# Antibody Fv variants against a bacterial DUF1737 domain-containing protein

This site on a bacterial DUF1737 domain-containing protein posed a problem of mixed chemistry. A helix, a neighbouring strand and nearby loops presented acidic and basic side chains alongside small nonpolar patches. Covering such a surface displaces water from charged groups, a cost that a binder has to repay through polar partners and close packing.

Target sequence: MADAPLTYRLLTGPDDHAFCQRVSDAIAEGYVLYGSPSVTSNGGQVIAAQAVVLPGFNATVGSESAQ

Starting Fv: VH: QVQLVQSGAEVKKPGASVKVSCKASGYTFTFNLMHWVRQAPGQGLEWMGRIFRKDGYTKYAPRLQDRVTMTRDTSTSTVYMELSSLRSEDTAVYYCARLPTGFYPYWGQGTTVTVSS VL: DVVMTQSPLSLPVTLGQPASISCKSSQSFLDPDAPGYFNWFQQRPGQSPRRLIYEVSTRASGVPDRFSGSGSGTDFTLKISRVEAEDVGVYYCMQSLEYPYTFGQGTRLEIK

A model of the two together, with the target as the first chain:
């Protein structure tokens, strides 16, 4: 069984440089942004979130192509 | 199938520079990130940095940032790591690696660099 | 920098017996996506490292089911249920939560 990457990821973390780097690295590996980023507060700490997806999913199901 | 093939062993004197290459062979995906990791004899692994293959943008480990330079040649699917002002403690095996964020985490075969007087 | 601390550093094990390796992180992996940034690597003698476990507990392709990973927060464990001769080597945990990426010191597993 080959190691298959997740086709959807919800990247989360503090609104800091490391989070931005993790999002940038995901883009570099072929993910695209899915939707607008979101922010919330967790008792005085900001949590940012950004969904990313693999476009043109072709590992198992062709009907899951990105659009 | 993907292979990462590195250049051959190097023997260098202190103060010199070394440039190690890593070529992706059989590579059909548009992977952009390549990492470099080194391992001194009998020691653990040390992350050196990474390069975006497409744009050449780099991030280096702070301990090495004043001596390391990573570059790439997009026409040959090759990335390079150059370490300058070599010291005996730079004696190590140098690996290029696809470090894991869910994509195939292949490592090159390693390039031995020996720094001796 | 995130410090990854392994114990033990040397692990002699009788063939067929279990083995357990601990990795502690100076930074917590509590966010839902954070498990994706914790990995175990195996380095057999004379070979390049290979990915053994990713996302804390998912075995890489071709890794026997006698290997398992667990943990959360700052504490992670790699277990081998029954050590075989081919398991000799050095095991490293690694975080890719933030740059610079950092590895544990390594645990050398040997058959005694």
């Amino acid at each position: 069984m080959a190691d298959a990457p997740l086709t959807y990821r919800l990247l989360t973390g503090p609104d800091d440089h490391a989070f931005c780097q993790r999002v940038s690295d995901a883009i570099a590996e072929g993910y695209v942004l899915y939707g607008s980023p979101s922010v919330t507060s967790n008792g005085g700490q900001v949590i940012a979130a950004q969904a990313v997806v693999l476009p043109g999913f072709n590992a198992t199901v062709g009907s899951e192509s990105a659009q | 199938q993907v292979q990462l093939v590195q250049s051959g062993a190097e023997v260098k004197k202190p103060g010199a520079s070394v440039k190690v290459s890593c070529k992706a062979s059989g590579y059909t995906f548009t992977f952009n990130l390549m990492h470099w990791v080194r391992q001194a004899p009998g020691q653990g692994l040390e992350w050196m940095g990474r390069i975006f293959r497409k744009d050449g943008y780099t991030k280096y480990a702070p301990r090495l940032q004043d001596r390391v330079t990573m570059t790439r040649d997009t026409s040959t699917s090759t990335v390079y790591m150059e370490l300058s002002s070599l010291r005996s403690e730079d004696t190590a095996v140098y690996y290029c690696a696809r470090l894991p964020t869910g994509f195939y985490p292949y490592w090159g075969q390693g390039t031995t660099v020996t720094v001796s007087s | 920098d995130v410090v990854m601390t392994q114990s033990p550093l040397s692990l002699p094990v009788t063939l067929g017996q279990p083995a357990s390796i601990s990795c502690k992180s100076s930074q917590s992996f509590l966010d839902p996506d954070a498990p994706g940034y914790f990995n175990w690597f195996q380095q057999r003698p004379g070979q390049s490292p290979r990915r053994l476990i990713y996302e804390v507990s998912t075995r890489a392709s071709g890794v026997p089911d006698r290997f398992s990973g667990s943990g959360s927060g700052t504490d992670f464990t790699l277990k081998i249920s029954r050590v075989e001769a081919e398991d000799v080597g050095v095991y490293y945990c690694m975080q890719s939560l933030e740059y610079p990426y950092t590895f544990g010191q390594g645990t050398r597993l040997e058959i005694k």

Nothing was measured in the lab: all structures were computed, and each effect was judged from the predicted interface. Binder residues carry H: for the heavy chain or L: for the light chain, and target residues have no prefix. Numbering is sequential along each chain and follows no antibody scheme. Each mutant was built from, and compared with, the best design up to that point, called the reference.

## 1. H:G102M

H:G102, in CDR-H3, had no steady contact with the target. When methionine was introduced, the predicted complex was about as tight as before, and the starting design remained the reference.

H:M102 packed against R9, A26 and Y31. Elsewhere, H:N32 gained a hydrogen bond to the A28 backbone and H:Y104 reached D3. These added contacts did not explain why the result was level.

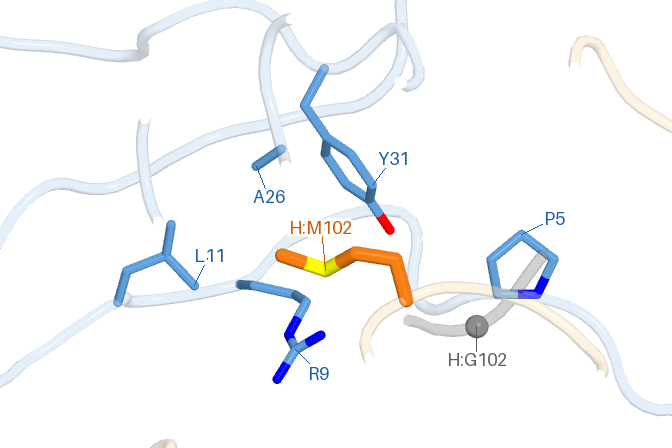
H:G102M near R9, A26 and Y31, with the old side chain in gray, the new one in orange and target residues in blue. Each close-up shows one of several predicted models, with close polar atoms joined by dashes; some don't hold up in repeat predictions, and the text doesn't count them.

## 2. H:L33Y

H:L33, in CDR-H1, lay against D25, A28 and E29 on the target helix, and its backbone hydrogen-bonded to E29. With tyrosine in its place, binding was expected to decrease relative to the reference.

The mutant could not be placed reliably on the target. A large, rigid ring may have been too bulky for a position whose backbone sat so close to the helix.

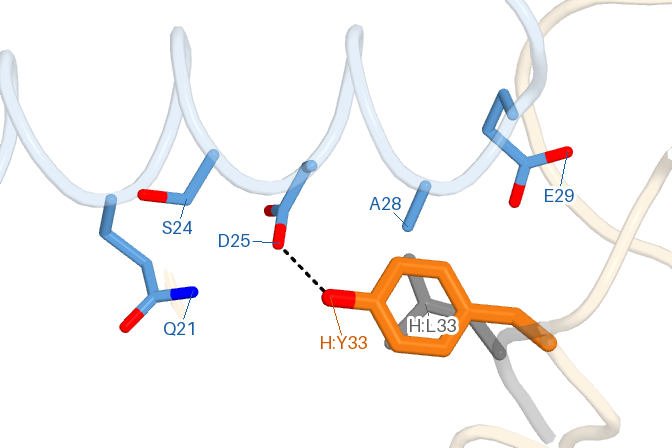
H:L33Y beside target residues D25, A28 and E29.

## 3. L:Y99S

L:Y99, in CDR-L3, rested on Q21 and D25 and formed a hydrogen bond to D25. The serine mutant, built from the reference, was predicted to be the weaker binder.

Its binding geometry was uncertain. Serine keeps a hydroxyl but holds it much nearer the backbone, so it probably lacked both the reach and the packing surface of tyrosine.

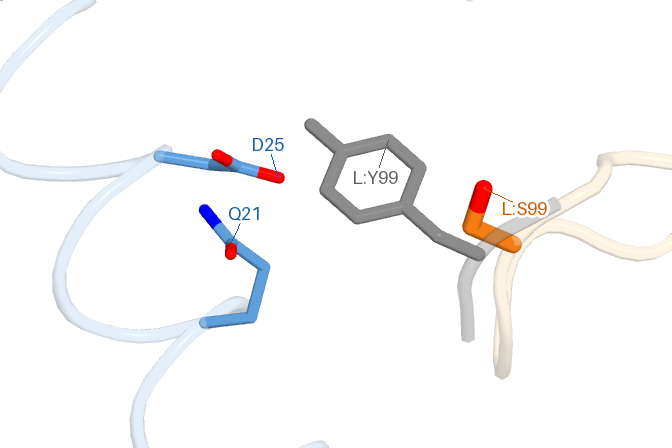
L:Y99S with target residues Q21 and D25.

## 4. H:R50H/L:D33F

H:R50, in CDR-H2, only grazed Q21 and D25. L:D33, in CDR-L1, formed a salt bridge with R9 and lay against L10 and L11 on the target strand. With histidine and phenylalanine at these respective positions, the modelled binder held the target far less firmly.

No dependable pose emerged. Phenylalanine cannot form the salt bridge to R9, and the shorter, mostly neutral histidine would offer less attraction to D25. Either edit, or both, could have caused the drop.

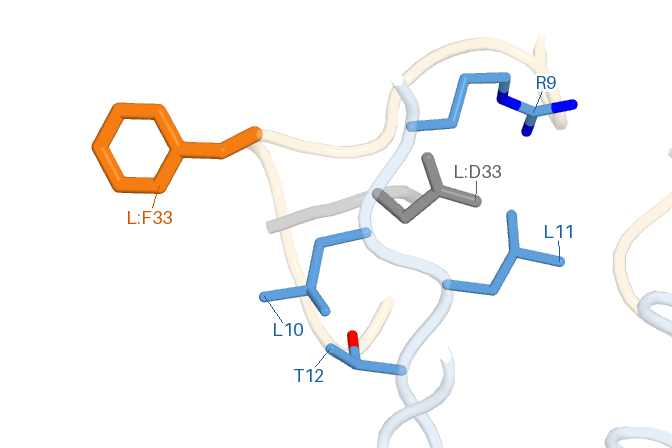
L:D33F, laid onto the earlier design's pose, beside R9, L10, L11 and T12.

## 5. L:Y99G

This edit removed the whole side chain of L:Y99, which had packed against Q21 and D25 and hydrogen-bonded to the latter. The computed affinity conferred by glycine trailed that of the reference.

The structure was too uncertain for contacts to be read. As with serine, loss of the long aromatic side chain was the simplest explanation, and glycine may also have loosened CDR-L3.

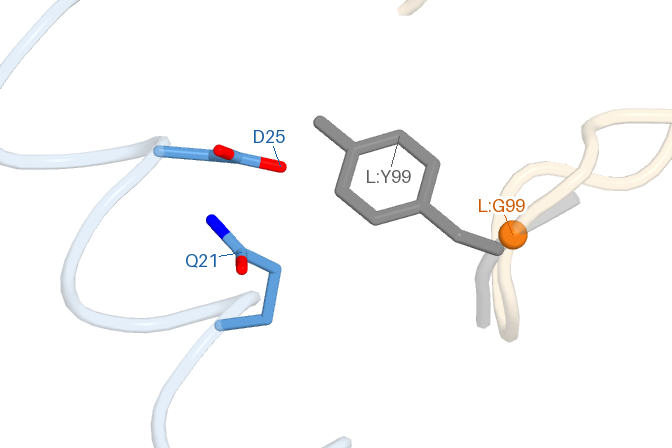
L:Y99G next to Q21 and D25 of the target.

## 6. L:S61D/L:L97E

L:S61, in CDR-L2, hydrogen-bonded to the M1 backbone and, through its own backbone, to D3. L:L97, in CDR-L3, made a backbone hydrogen bond to R22. When aspartate and glutamate were introduced, the predicted complex was weaker.

The prediction did not settle on a reliable arrangement. L:D61 may have repelled D3, while L:E97 had no assured route to a salt bridge, since the existing bond to R22 used the main chain. The two effects were not separated.

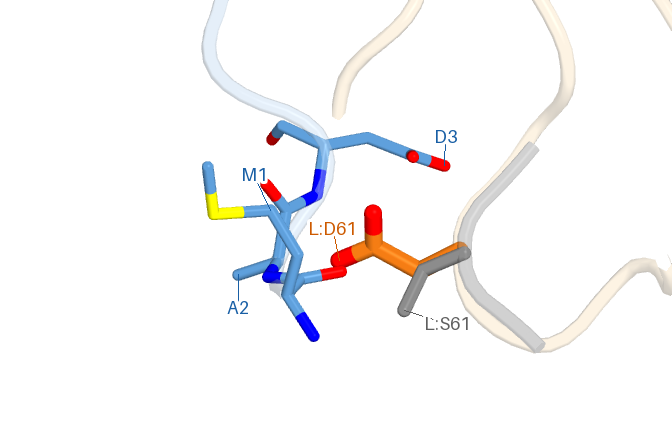
L:S61D, laid onto the earlier design's pose, near M1, A2 and D3.

## 7. H:G102M/H:Y104P

Neither H:G102 nor H:Y104, both in CDR-H3, touched the target consistently. Once methionine and proline replaced them, binding was expected to increase, and this mutant became the reference.

H:M102 packed against R9, L11, A26 and Y31, spanning strand and helix, and H:P104 lay against D3. L:Y37 lost its hydrogen bond to R9. Methionine alone had made no clear difference, so the gain appeared to need proline, which may have stiffened the loop in a shape that seated H:M102 well. Proline was not tried without methionine.

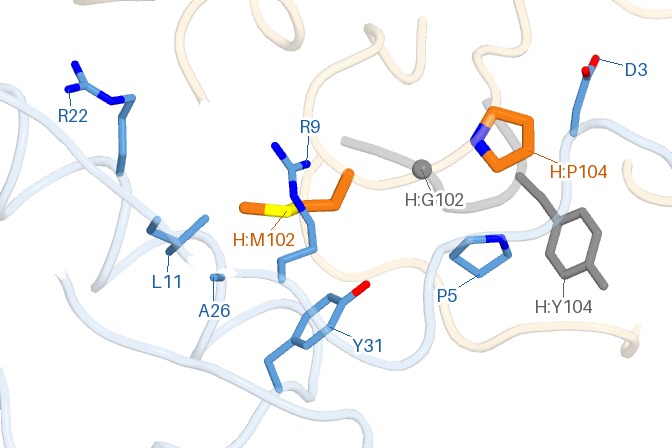
H:G102M/H:Y104P among target residues D3, R9, L11, A26 and Y31.

## 8. H:M102L

H:M102 touched R9, L11, A26 and Y31 in the new reference. The leucine mutant was predicted to be neither clearly stronger nor weaker, so methionine was kept.

H:L102 retained R9, A26 and Y31 but no longer reached L11. This patch seemed to accept either aliphatic side chain, and the L11 contact appeared dispensable.

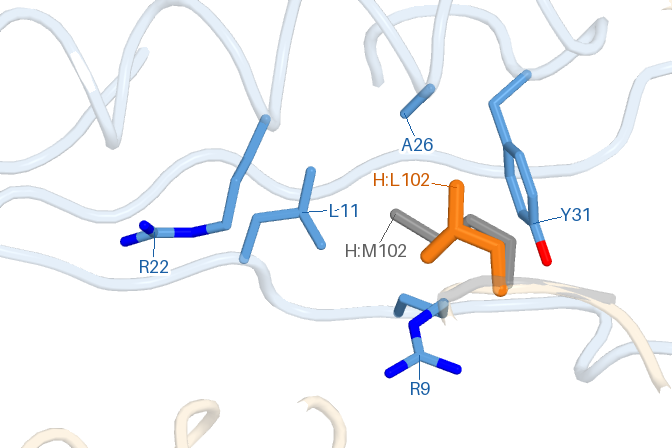
H:M102L with R9, L11, A26 and Y31 of the target.

## 9. L:Y99N

L:Y99 still lay across Q21 and D25, with its hydrogen bond to D25. With asparagine there, the modelled binder held the target less firmly.

L:N99 only brushed Q21. L:E98 picked up a contact with A18, but H:L33 lost its backbone hydrogen bond to E29. The short amide apparently could not fill the gap to the helix, and the disturbance may have spread to the heavy chain's grip.

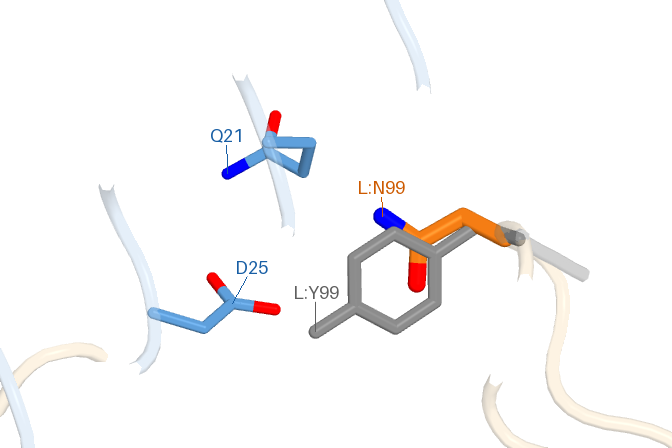
L:Y99N beside target residues Q21 and D25.

## 10. L:E98W/L:Y99Q

In CDR-L3, L:E98 made marginal contact with A18, while L:Y99 engaged Q21 and D25. The predicted affinity conferred by tryptophan and glutamine at these positions fell short of that of the reference.

L:W98 scarcely met A18 despite its size. L:Q99 kept a hydrogen bond to D25 but lost the packing, and L:L97 traded its backbone hydrogen bond to R22 for simple contact. This suggested that a polar partner for D25 could not replace the ring, although tryptophan may have shared in the loss.

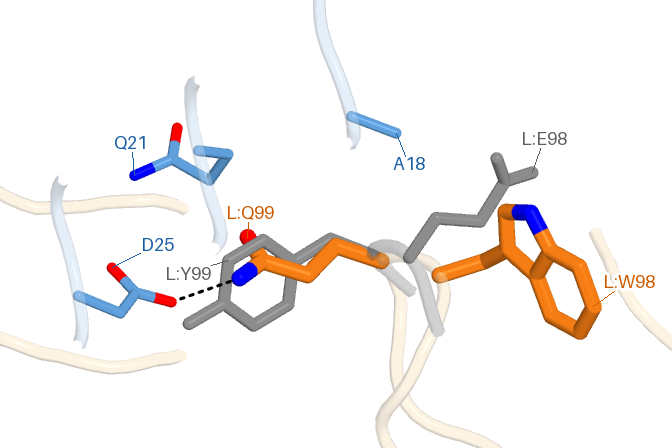
L:E98W/L:Y99Q near A18, Q21 and D25.

## 11. H:P104G

H:P104 rested against D3, near the target's N-terminus. When glycine was introduced, the computed complex was weaker.

H:G104 made no steady contact, and H:M102 lost its packing against L11 and A26, although L:Y37 regained its hydrogen bond to R9. These changes beyond the edited residue supported the idea that proline shaped CDR-H3. Neither glycine nor the original tyrosine restricts the backbone as proline's ring does.

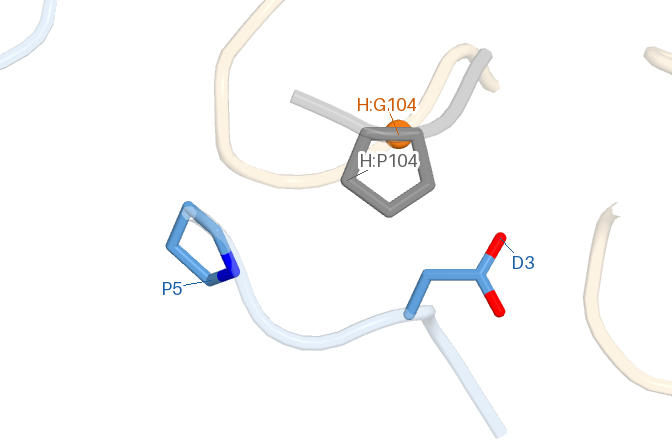
H:P104G with target residues D3 and P5.

## 12. L:L97G/L:Y99H

L:L97 bonded to R22 through its backbone, and L:Y99 covered Q21 and D25. Once glycine and histidine replaced them, binding was expected to decrease sharply relative to the reference.

No trustworthy placement was obtained. Glycine can still make a backbone hydrogen bond, but its flexibility may have unsettled the loop, while histidine offered a smaller ring with less reach than tyrosine. Neither edit was tested alone.

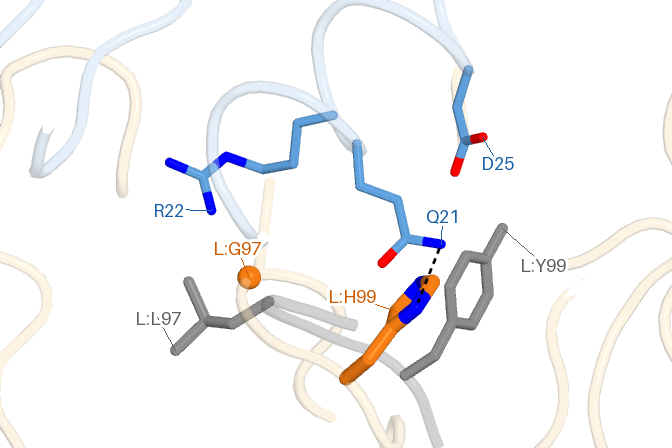
L:L97G/L:Y99H beside Q21, R22 and D25.

## 13. H:R50W

In this reference, H:R50 formed a salt bridge with D25, which it had only grazed at the start. The tryptophan mutant was predicted to be by far the weaker binder.

Its position on the target was unresolved. The edit removed a positive charge beside D25 and probably crowded the area with a rigid indole. The large drop in mutant 4, which also lacked this arginine, was consistent with a need for that charge.

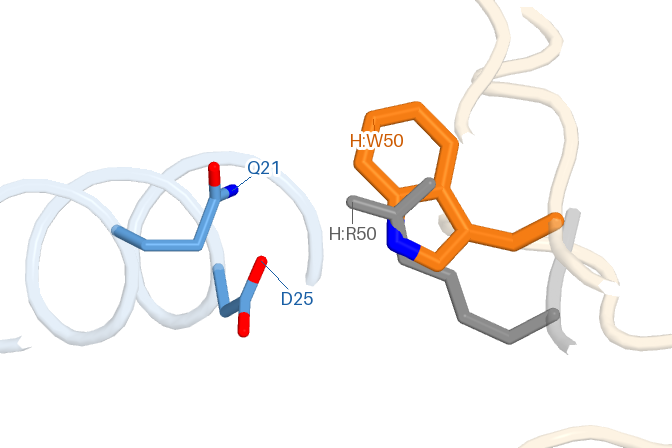
H:R50W near target residues Q21 and D25.

## 14. L:Y101G

L:Y101, in CDR-L3, had only a glancing contact with D25. With glycine there, the modelled binder held the target far less firmly.

The mutant gave no reliable pose, and so slight a contact did not explain so large a loss. The tyrosine may have braced neighbouring loops or the junction between the two variable domains.

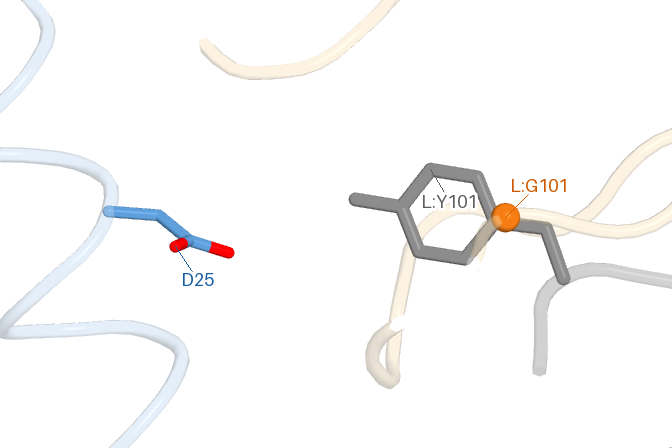
L:Y101G with D25 of the target.

## 15. L:D31F

L:D31, in CDR-L1, touched T12 on the target strand. The predicted affinity conferred by phenylalanine exceeded that of the reference, and the edit was carried forward.

L:F31 spread over T12, G13, P14 and R22, while L:S61 lost its backbone hydrogen bond to D3. Glycine leaves the backbone accessible, and proline and arginine both offer surfaces that suit an aromatic ring. Phenylalanine probably covered this patch without the cost of burying a carboxylate.

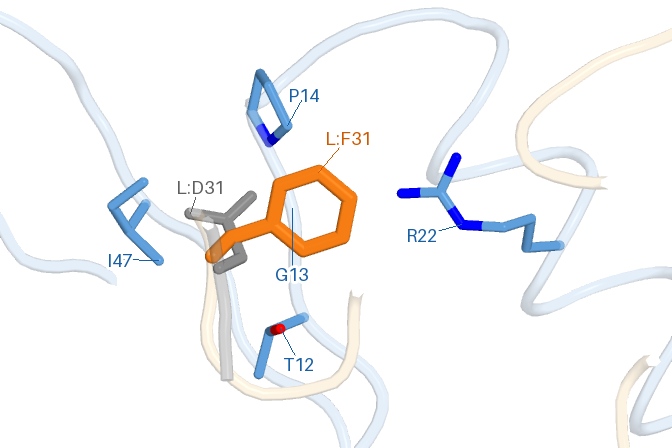
L:D31F among target residues T12, G13, P14 and R22.

## 16. H:L33K/L:F31E

H:L33 now packed against E29 and bonded to it through the backbone, while L:F31 covered T12, G13, P14 and R22. When lysine and glutamate were introduced, the predicted complex was weaker.

H:K33 kept the E29 contacts and added packing and a salt bridge with D25. L:E31 retained T12 and G13 but lost P14 and R22. Loss of the ring may have outweighed the new ion pair, though lysine could have carried its own cost by approaching an acid that H:R50 also used.

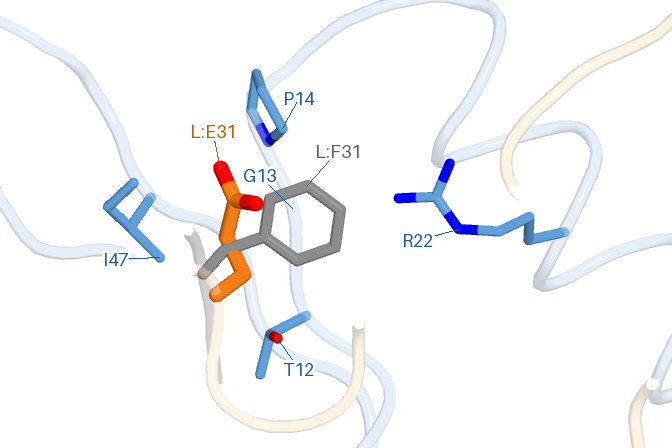
L:F31E next to T12, G13, P14 and R22.

## 17. H:F52N

H:F52, in CDR-H2, lay against D25 and A28. Once asparagine replaced it, binding was expected to increase, and this mutant became the reference.

H:N52 itself hardly reached A28. However, H:L33 regained its packing against D25 and A28, and H:K59 formed a hydrogen bond to Q21. Removing the bulky ring probably let these neighbours settle closer to the helix, so that giving up one residue's contacts benefited the interface as a whole.

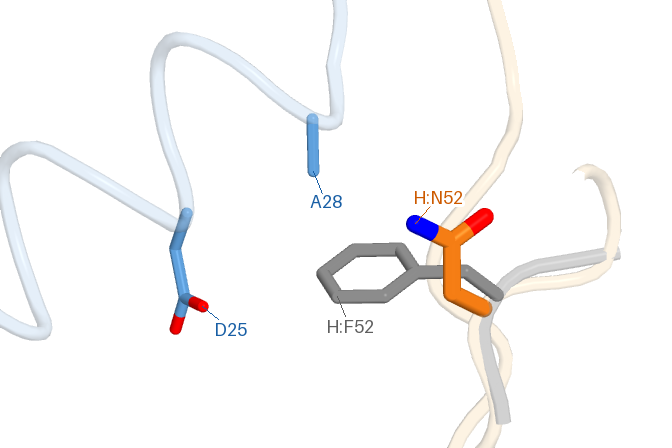
H:F52N beside target residues D25 and A28.

## 18. L:L97I

L:L97 met R22 through a backbone hydrogen bond. The isoleucine mutant was predicted to be neither appreciably stronger nor weaker, and leucine was retained.

L:I97 made the same bond. A main-chain contact would be expected to tolerate an exchange between similar side chains, provided the loop kept its shape.

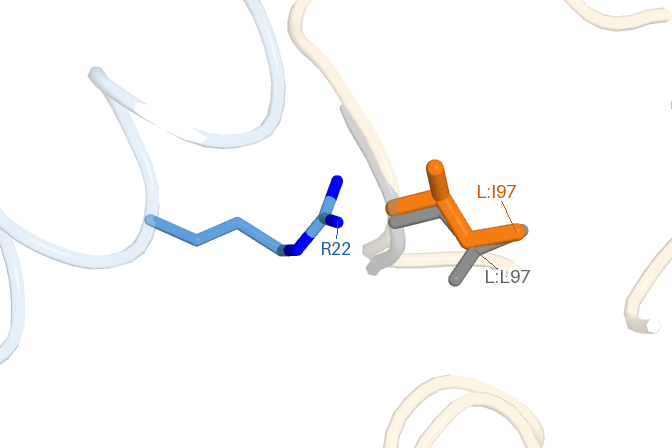
L:L97I with R22 of the target.

## The final design

Mutant 17 was the best overall. It carried H:F52N/H:G102M/H:Y104P/L:D31F and was predicted to bind far better than the starting design, with a confidently modelled interface.

Final Fv: VH: QVQLVQSGAEVKKPGASVKVSCKASGYTFTFNLMHWVRQAPGQGLEWMGRINRKDGYTKYAPRLQDRVTMTRDTSTSTVYMELSSLRSEDTAVYYCARLPTMFPPYWGQGTTVTVSS VL: DVVMTQSPLSLPVTLGQPASISCKSSQSFLFPDAPGYFNWFQQRPGQSPRRLIYEVSTRASGVPDRFSGSGSGTDFTLKISRVEAEDVGVYYCMQSLEYPYTFGQGTRLEIK

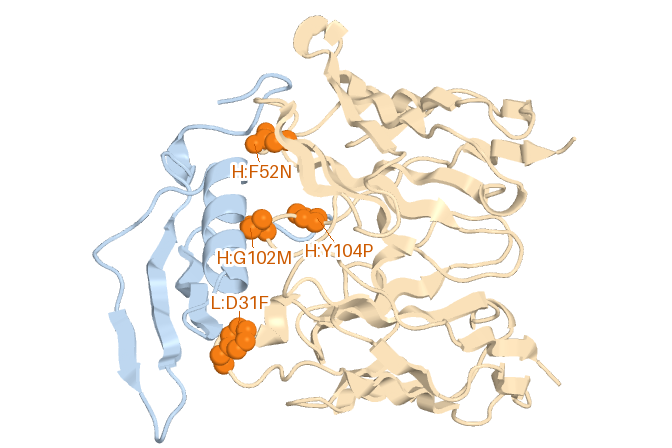
The whole final complex, with the target in pale blue, the binder in pale orange and the side chains that differ from the start as orange spheres.

## What this target wants from a binder

Along the helix, the predictions favored positive partners for the acids, with H:R50 paired to D25 and H:R98 to E29, although H:R98 was never varied. Close packing surrounded these pairs. Leucine suited H:33, and tyrosine at L:99 supplied both a ring against Q21 and D25 and a hydrogen bond to D25. Leucine or isoleucine at L:97 preserved the backbone bond to R22.

Beside the helix, they favored an aromatic ring at L:31 over T12, G13 and P14, and methionine or leucine at H:102 against A26 and Y31, supported by proline at H:104. In the final model, H:F103 also covered P5, E29 and Y31, L:D33 hydrogen-bonded to T12, and the framework residue L:R51 paired with D3.

The predictions disfavored bulky aromatics at H:33, H:50 and H:52, the last of which did better with the smaller asparagine. They also argued against shortening L:Y99, placing glycine at H:104 or L:101, and adding acids at L:61 and L:97 together. Direct contact alone was an incomplete guide to what to keep: H:F52 touched the target yet was better replaced, whereas L:Y101 scarcely touched it and was predicted to be very costly to remove.